The target is an AMP-binding enzyme from Gammaproteobacteria.

Target sequence: MTPSTTSQWFFTGDLAVVDNDGYIKITDRKKDIIISGGENISSLELENALSGYPGILAVAIVAKPDPYWGEVPHAFIELDQHTLVTEQELDDYICTLVARYKRPKGYTFSTLPRNVNGKIIKEQLRNIV

Starting nanobody (VHH) binder, numbered sequentially along the chain: QVQLQESGGGLVQAGGSLRLSCAASGTDISIFVMGWYRQAPGKQREWVAGITPSGRTRYADFVKGRFTISRDNAKNTVFLQMNSLKPEDTAVYYCNRLGGTYDNGGFPWGKGTQVTVSS

Predicted starting complex, target first:
């Protein structure tokens, strides 16, 4: 008699695993991690850092496919109505706050999509990057 | 697919004026911060001016009040009014959205429009 496997792995938009004891562990923080050259980069760390720059209304950091690094951070920036800042100014700012490999490799300055609660819809941004 | 078409360049004497236009197709540029760039032979492309979706403008220091960027979102078009032109302004002028210094993450570049300022 061959025992049945008791472990199953499900991959959804919200990653979850089921162990041999039947516990479900939600690991949806995977969407916030960008793997660049084998290094883990927290999109939340970058979002928090960039949000400190005056005149930024919103920031969303997503993974962008890259033929060399696998993924790199891409920054979507919405400026308030009275401010224009450039990617060079933001890159100069963030290089004082995070390690070089964590810096965004590209910037998009635009209005950003929001749901009915006013929250940025990062999934839409992941789909267009 | 996104296309940018610059126009309005030409040959002008120092002190003269030109008005550049950038017509976009394939995307609605009204949501983007748009800019003008220029490239002289043998030099890197450099930012000249920018304009936000709400109309806030900003200029590179070398402009010194001589240029004015504007947009007409209904026409999906950006403009650059260039006054008091100097020989140093001679370059091919391009428009694009702001972004992407490392991998040129902007829109595909257009052909640009040549501005030549004679002394």
């Amino acid at each position: 008699m061959t025992p049945s496997t008791t472990s199953q792995w499900f991959f959804t938009g919200d990653l979850a695993v089921v162990d041999n004891d039947g516990y479900i562990k939600i690991t949806d923080r995977k969407k916030d991690i960008i793997i660049s050259g084998g290094e883990n980069i927290s999109s939340l760390e970058l979002e928090n850092a960039l949000s400190g720059y005056p005149g930024i209304l919103a920031v969303a950091i997503v993974a962008k496919p890259d033929p060399y690094w696998g993924e790199v951070p891409h920054a979507f920036i919405e400026l308030d109505q009275h401010t224009l800042v450039t990617e060079q100014e933001l890159d100069d700012y963030i290089c004082t706050l995070v390690a070089r490999y964590k810096r965004p490799k590209g910037y998009t300055f635009s209005t950003l999509p929001r749901n009915v609660n006013g929250k940025i819809i990062k999934e839409q941004l992941r789909n267009i990057v | 697919q996104v296309q940018l078409q610059e126009s309005g360049g030409g040959l002008v004497q120092a002190g003269g004026s030109l008005r550049l236009s950038c017509a976009a197709s394939g995307t609605d540029i009204s949501i983007f911060v748009m800019g003008w760039y220029r490239q002289a032979p043998g030099k890197q492309r450099e930012w000249v001016a920018g304009i936000t979706p709400s109309g806030r403008t900003r200029y590179a220091d070398f402009v010194k009040g001589r240029f004015t960027i504007s947009r007409d979102n209904a026409k999906n078009t950006v403009f650059l009014q260039m006054n008091s032109l100097k020989p140093e302004d001679t370059a091919v002028y391009y428009c694009n959205r702001l972004g992407g210094t490392y991998d040129n993450g902007g829109f595909p570049w257009g052909k640009g429009t040549q501005v030549t300022v004679s002394s």

All structures and binding outcomes described here are computed, not measured.

Round 1 gives the binder glutamate in place of Val33, histidine in place of Gly100 and proline in place of Thr101. Val33 rests against target Leu84 and Phe109, and Thr101 grazes target Glu87. The backbones of Val33 and Gly100 hydrogen-bond to those of target Phe109 and Tyr107, respectively. In the prediction, this mutant looks like a large step backward from the starting design. No reliable bound arrangement emerges, perhaps because a charge beside hydrophobic residues and a stiffened loop disturb the backbone pairing.

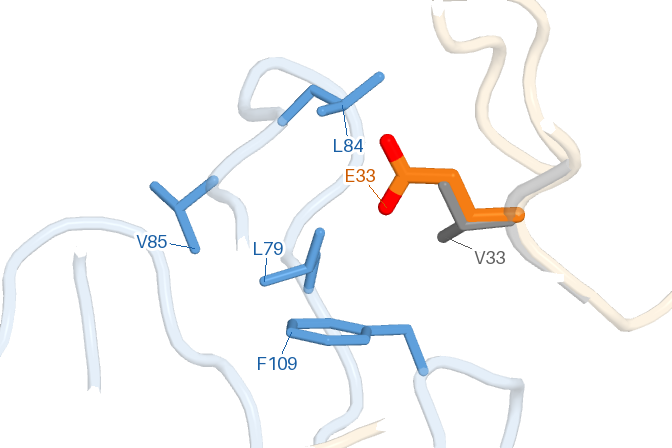
Glutamate (orange) in place of Val33 (gray), overlaid on the earlier pose, with target Leu79, Leu84, Val85 and Phe109 in blue. Only one of the repeated predictions is pictured each time, with dashes for its possible hydrogen bonds; the discussion ignores those that don't recur across predictions.

Round 2 tries asparagine in place of Leu98, threonine in place of Gly100 and glutamine in place of Asp103, all in the binder's CDR3 loop. Leu98 lies against target Phe109, Gly100 pairs with target Tyr107, and Asp103 only brushes target Lys64. Computationally, the combination is a heavy loss for binding. The binder cannot be placed with confidence; a polar amide is plausibly a poor partner for the phenylalanine ring.

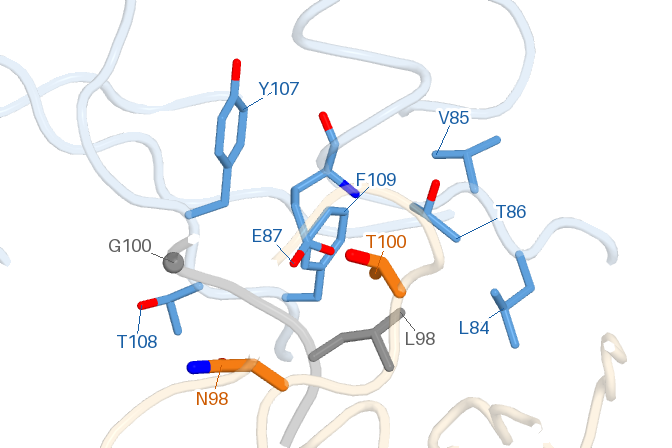
Asparagine in place of Leu98 and threonine in place of Gly100, overlaid on the earlier pose near target Tyr107 and Phe109.

Round 3 puts valine in place of Leu98, arginine in place of Gly100 and serine in place of Tyr102. The original residues meet target Phe109, Tyr107 and Lys105, respectively. The predicted outcome for engagement of the target is a large loss. The complex is uncertain, but valine and serine both offer less packing surface than the residues they replace.

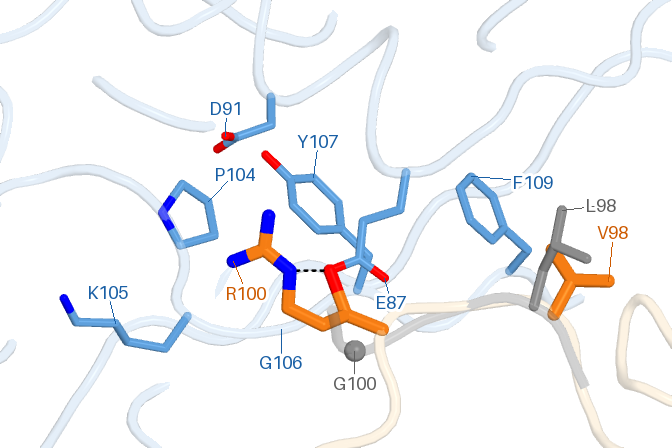
Arginine in place of Gly100 and valine in place of Leu98, with target Glu87, Tyr107 and Phe109.

Round 4 uses tyrosine in place of Arg58, proline in place of Gly100 and serine in place of Tyr102. Arg58 leans on target Leu84, hydrogen-bonds to its backbone and forms a salt bridge with target Glu89; the other two meet target Tyr107 and Lys105. Introducing these swaps sharply lowers predicted affinity. No dependable pose results. Tyrosine cannot keep the salt bridge and proline has no backbone amide hydrogen to donate, either of which could matter.

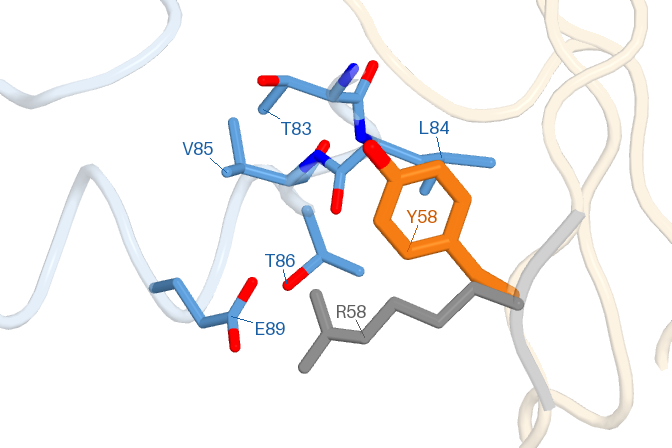
Tyrosine in place of Arg58, superposed on the earlier pose beside target Leu84 and Glu89.

Round 5 pairs aspartate in place of Leu98, which contacts target Phe109, with asparagine in place of Gly100, the backbone partner of target Tyr107. The modelled mutant looks like a major setback. Its position on the target is unresolved, and the cost of burying a carboxylate against an aromatic ring is one possible cause.

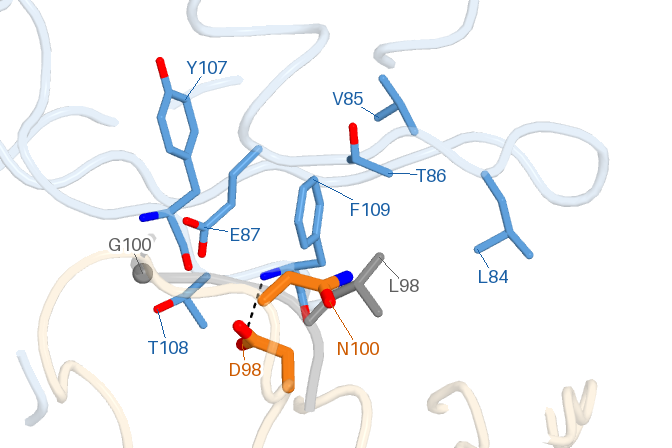
Aspartate in place of Leu98 and asparagine in place of Gly100, with target Glu87, Tyr107 and Phe109.

Round 6 brings glycine in place of Ser54, lysine in place of Gly100 and valine in place of Thr101. Ser54 and Thr101 lightly touch target Gln81 and Glu87, while Gly100 bonds to target Tyr107. The set is a large predicted loss for binding, again without a trustworthy pose. Every replacement of Gly100 has fared this way, suggesting that the loop needs glycine's small size or flexibility, although none is tested alone.

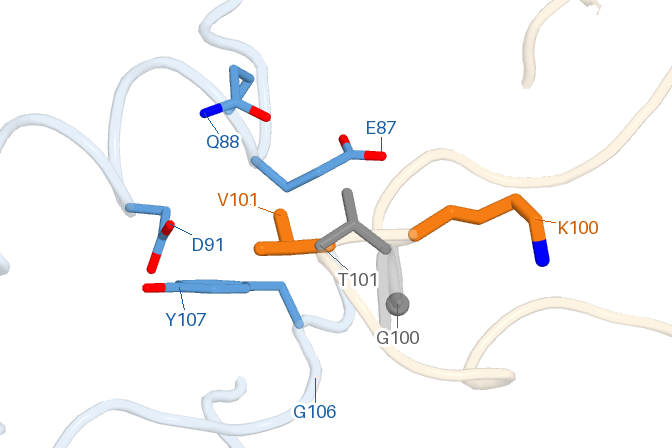
Lysine in place of Gly100 and valine in place of Thr101, with target Glu87, Asp91 and Tyr107.

Round 7 tests asparagine in place of Thr52, leucine in place of Gly99 and isoleucine in place of Asp103. Thr52 sits against target Leu84, Gly99 skims target Glu87, Tyr107 and Phe109, and Asp103 grazes target Lys64. The computed result is a steep drop in engagement. No new contacts can be assigned, though leucine may crowd the space around Gly99.

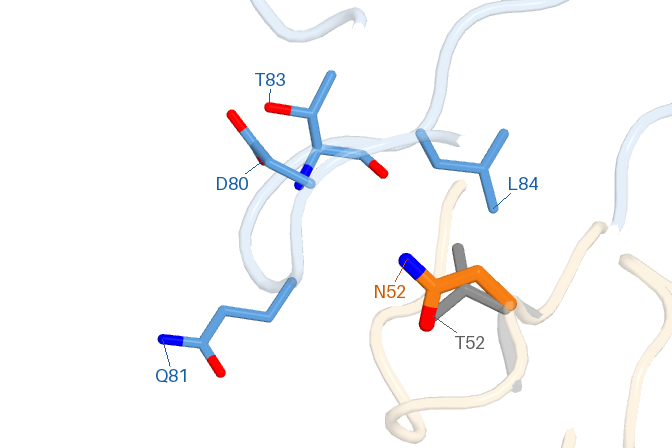
Asparagine in place of Thr52, overlaid on the earlier pose near target Gln81, Thr83 and Leu84.

Round 8 has histidine in place of Arg56, methionine in place of Arg58 and leucine in place of Gly99. Arg56 lies along target His82 and Thr83, bonding to the His82 backbone; Arg58 holds target Leu84 and Glu89; Gly99 sits close to target Tyr107. These swaps greatly lower the expected affinity. The model settles on no clear complex, possibly through loss of the arginines' polar contacts, added bulk in CDR3, or both.

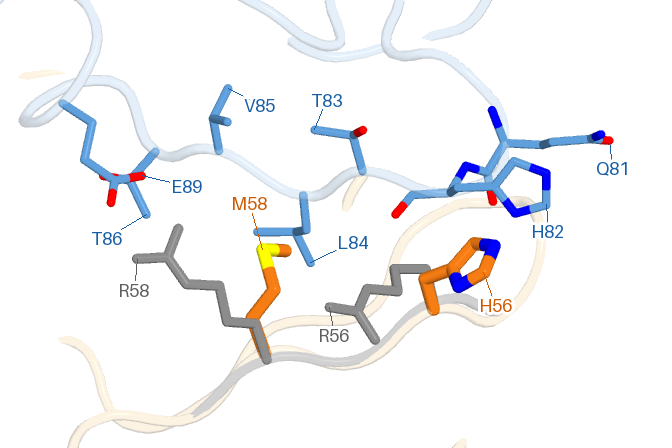
Histidine in place of Arg56 and methionine in place of Arg58, superposed on the earlier pose with target His82, Leu84 and Glu89.

Round 9 alters CDR2 with leucine in place of Ile51, glutamine in place of Thr52 and threonine in place of Ser54. Thr52 rests on target Leu84, which Ile51 scarcely reaches, and Ser54 brushes target Gln81. This mutant looks far weaker in the prediction. Leu51 stays marginal, Thr54 presses on target Gln81, and Gln52 contacts target Leu79 and Leu84 while hydrogen-bonding to the target backbone at Asp80 and Thr83. However, binder Arg56 loses its bond to target His82 and its packing with Thr83. These contacts do not readily explain so large a loss.

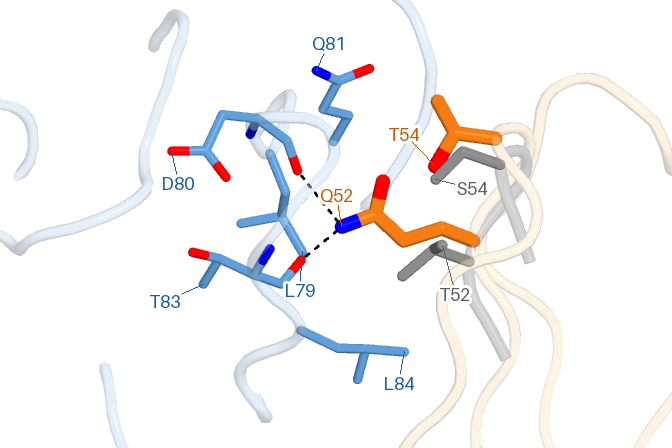
Glutamine in place of Thr52 and threonine in place of Ser54, with target Leu79, Asp80, Gln81, Thr83 and Leu84.

Round 10 combines methionine in place of Gly50, aspartate in place of Ser54 and asparagine in place of Gly99. All three originals make only glancing contact, with target Leu84, Gln81 and the surface around Tyr107, respectively. As modelled, this is a severe loss for binding. No pose is convincing, perhaps because the glycines occupy places where side chains fit poorly.

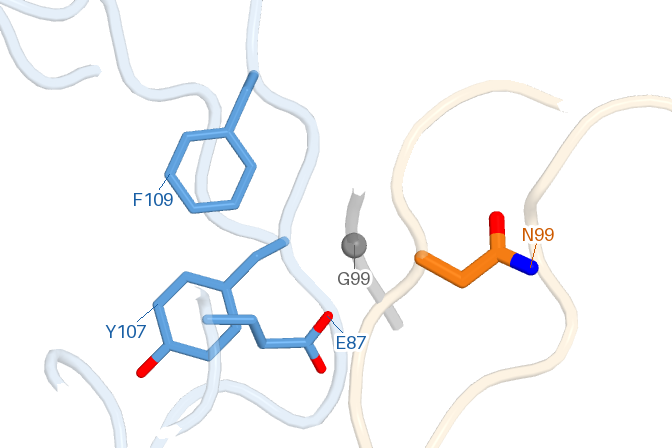
Asparagine in place of Gly99, with target Glu87, Tyr107 and Phe109.

Round 11, still on the starting design, puts leucine in place of Thr52 and lysine in place of Arg56. Thr52 contacts target Leu84, and Arg56 contacts target His82 and Thr83. The predicted outcome for engagement is an improvement, and this becomes the best design so far. Leu52 spreads across target Leu79, Gln81, Thr83 and Leu84, while Lys56 keeps only the packing with target His82. Binder Ser54, Arg97 and Tyr102 also settle against target Gln81, Thr108 and Glu87, respectively. Leucine probably fills the partly hydrophobic patch better, but its effect cannot be separated from that of lysine.

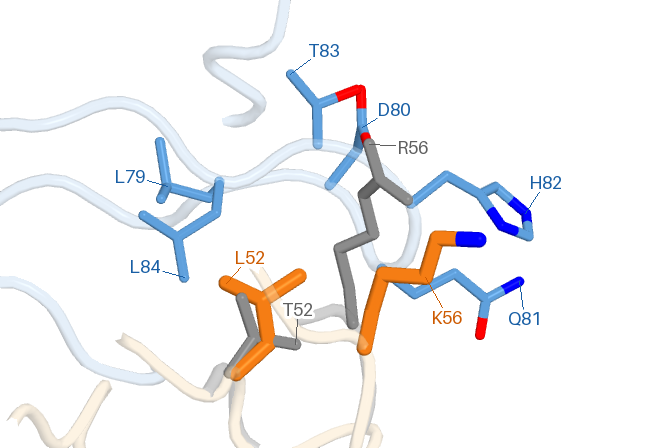
Leucine in place of Thr52 and lysine in place of Arg56, with target Leu79 through Leu84.

Round 12 adds isoleucine in place of Val33, tyrosine in place of Leu52 and alanine in place of Gly99. Val33 meets target Leu84 and Phe109, Leu52 covers the patch around target Leu79, and the Gly99 backbone now hydrogen-bonds to target Glu87. Introducing them lowers computed affinity far below that of the best design so far. The bound geometry is undetermined. Each swap adds bulk, so crowding is a reasonable guess.

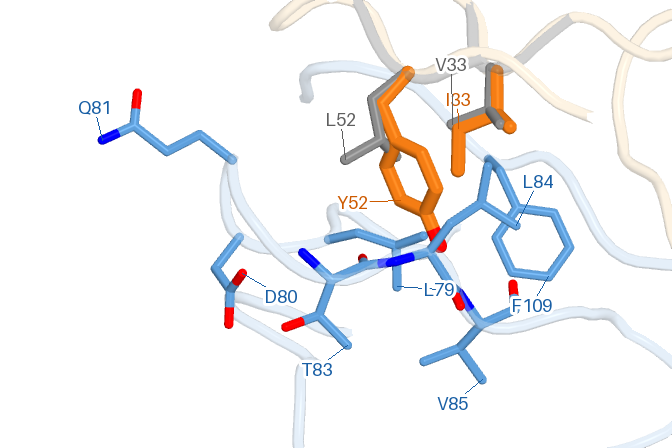
Tyrosine in place of Leu52 and isoleucine in place of Val33, overlaid on the earlier pose near target Leu79, Leu84 and Phe109.

Round 13 tries threonine in place of Val33, alanine in place of Thr57 and glycine in place of Asn104. Val33 rests on target Leu84 and Phe109, Thr57 has no lasting contact, and the Asn104 backbone bonds to target Lys64. In the model this mutant looks like an improvement, and all three swaps carry forward with Leu52 and Lys56. Thr33 retains the contact with target Leu84 and the backbone bond to Phe109, though not the packing against Phe109. Ala57 stays out of contact, Gly104 preserves the backbone bond, and binder Leu98 now reaches target Leu84. A subtle settling of the loops may be responsible, but the contacts single out no swap.

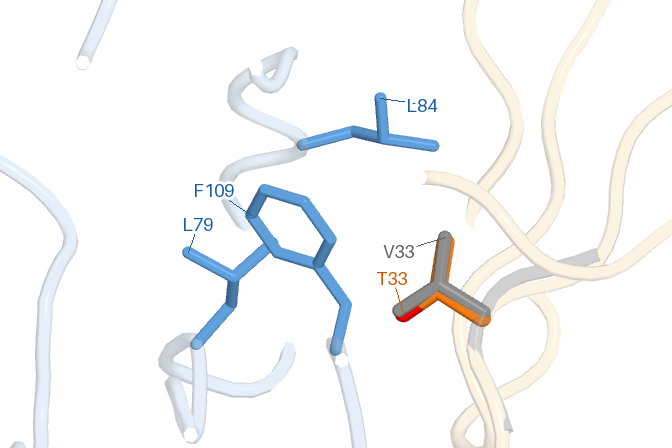
Threonine in place of Val33, with target Leu79, Leu84 and Phe109.

Round 14 uses proline in place of Phe32, tyrosine in place of Thr33 and lysine in place of Arg97. Phe32 lies over target Thr108 and Ser110, Thr33 pairs with target Phe109, and Arg97 now only grazes target Thr108. Against the best design so far, this is a large predicted loss for binding. Pro32 and Lys97 make no lasting contact, and Tyr33 touches target Phe109 and Ser110 without the backbone bond. Binder Ile31 loses its backbone pairing with target Thr111, while Leu52 and Ser54 leave target Leu79 and Gln81. Proline or the bulky ring probably pushes CDR1 out of alignment with the target strand.

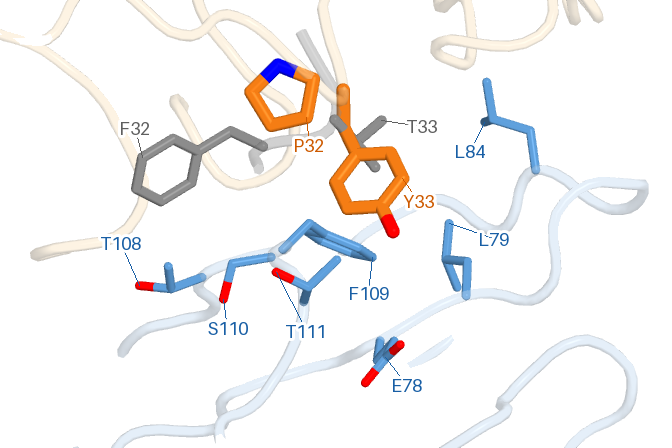
Tyrosine in place of Thr33 and proline in place of Phe32, with target Leu84 and Thr108 through Thr111.

Round 15 brings phenylalanine in place of both Lys56 and Arg97, and glutamine in place of Gly99. Lys56 leans on target His82, Arg97 skims target Thr108, and Gly99 bonds to target Glu87. The computed outcome for engagement is a loss. Phe56 covers target His82, Thr83 and Leu84, but Phe97 has no stable partner and Gln99 merely brushes target Glu87 and Tyr107. Binder Thr101 loses a hydrogen bond to target Glu87, and Leu52 and Leu98 part from target His82 and Leu84. Loosening of CDR3 appears to outweigh the added aromatic packing.

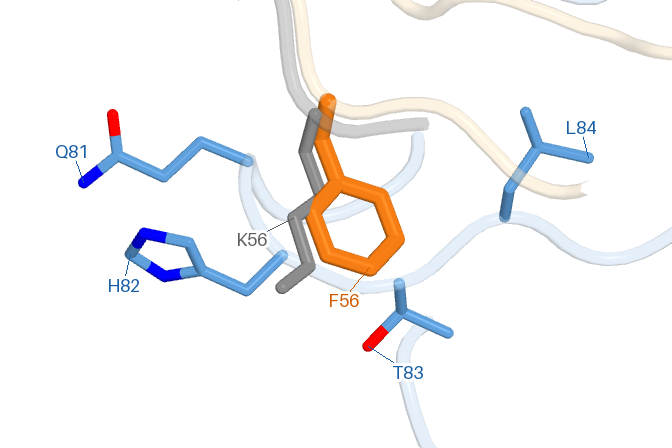
Phenylalanine in place of Lys56, with target Gln81, His82, Thr83 and Leu84.

Round 16 puts phenylalanine in place of Thr33, which meets target Leu84 and Phe109, and aspartate in place of Thr101, which hydrogen-bonds to target Glu87. Introducing the pair greatly lowers predicted affinity. No secure placement is found. The ring may obstruct backbone pairing, and aspartate may be repelled by the nearby glutamate.

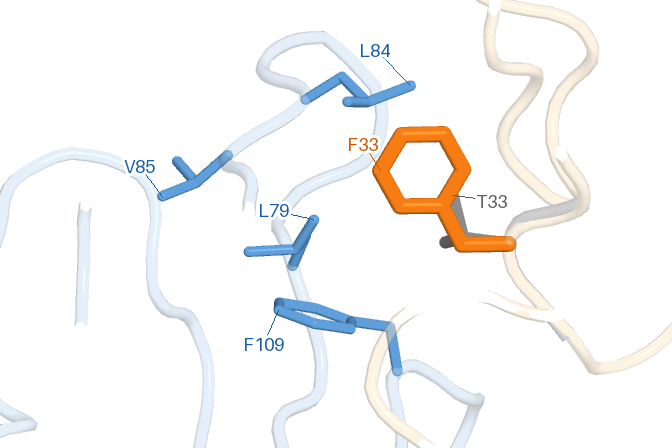
Phenylalanine in place of Thr33, superposed on the earlier pose beside target Leu79, Leu84 and Phe109.

The best design overall comes from round 13 and is predicted to bind far better than the start, from which it differs by carrying Thr33, Leu52, Lys56, Ala57 and Gly104. Its interface is modelled with confidence.

Final sequence: QVQLQESGGGLVQAGGSLRLSCAASGTDISIFTMGWYRQAPGKQREWVAGILPSGKARYADFVKGRFTISRDNAKNTVFLQMNSLKPEDTAVYYCNRLGGTYDGGGFPWGKGTQVTVSS

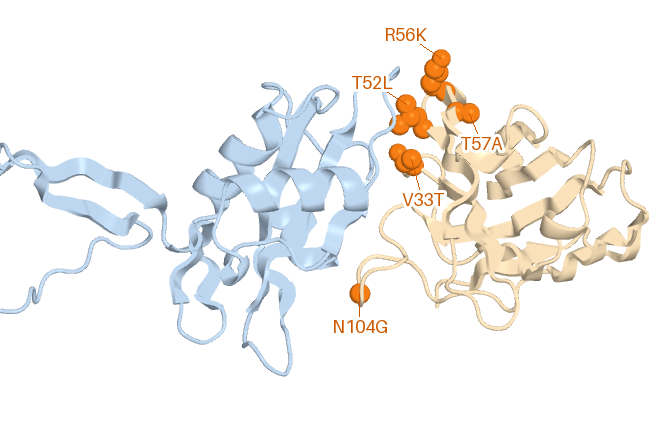
The whole final complex, with the target pale blue, the binder pale orange and the side chains that differ from the start as orange spheres.

The predictions favor a binder that pairs its backbone with target Phe109 and Thr111, here through Thr33 and Ile31, while Phe32 covers target Thr108 and Ser110. Binder position 33 suits a compact side chain, threonine or valine; every variant with a larger or charged one fares much worse. Around target Leu79, Leu84 and Phe109, the preference is for medium-sized aliphatic residues, namely leucine at binder positions 52 and 98. Alongside them, binder Lys56 rests on target His82, and Arg58 supplies a hydrogen bond to the target Leu84 backbone and a salt bridge to target Glu89.

In CDR3, the predictions favor keeping Gly99 and Gly100, a neutral hydrogen-bond donor at position 101 facing target Glu87, and the broad ring of Tyr102 over target Glu87 and Lys105 through Tyr107. They argue against proline at binder positions 32, 100 and 101, acidic residues at 33, 98 and 101, and aromatic bulk at 33 and 52. Because every round combines swaps, each of these preferences remains an inference.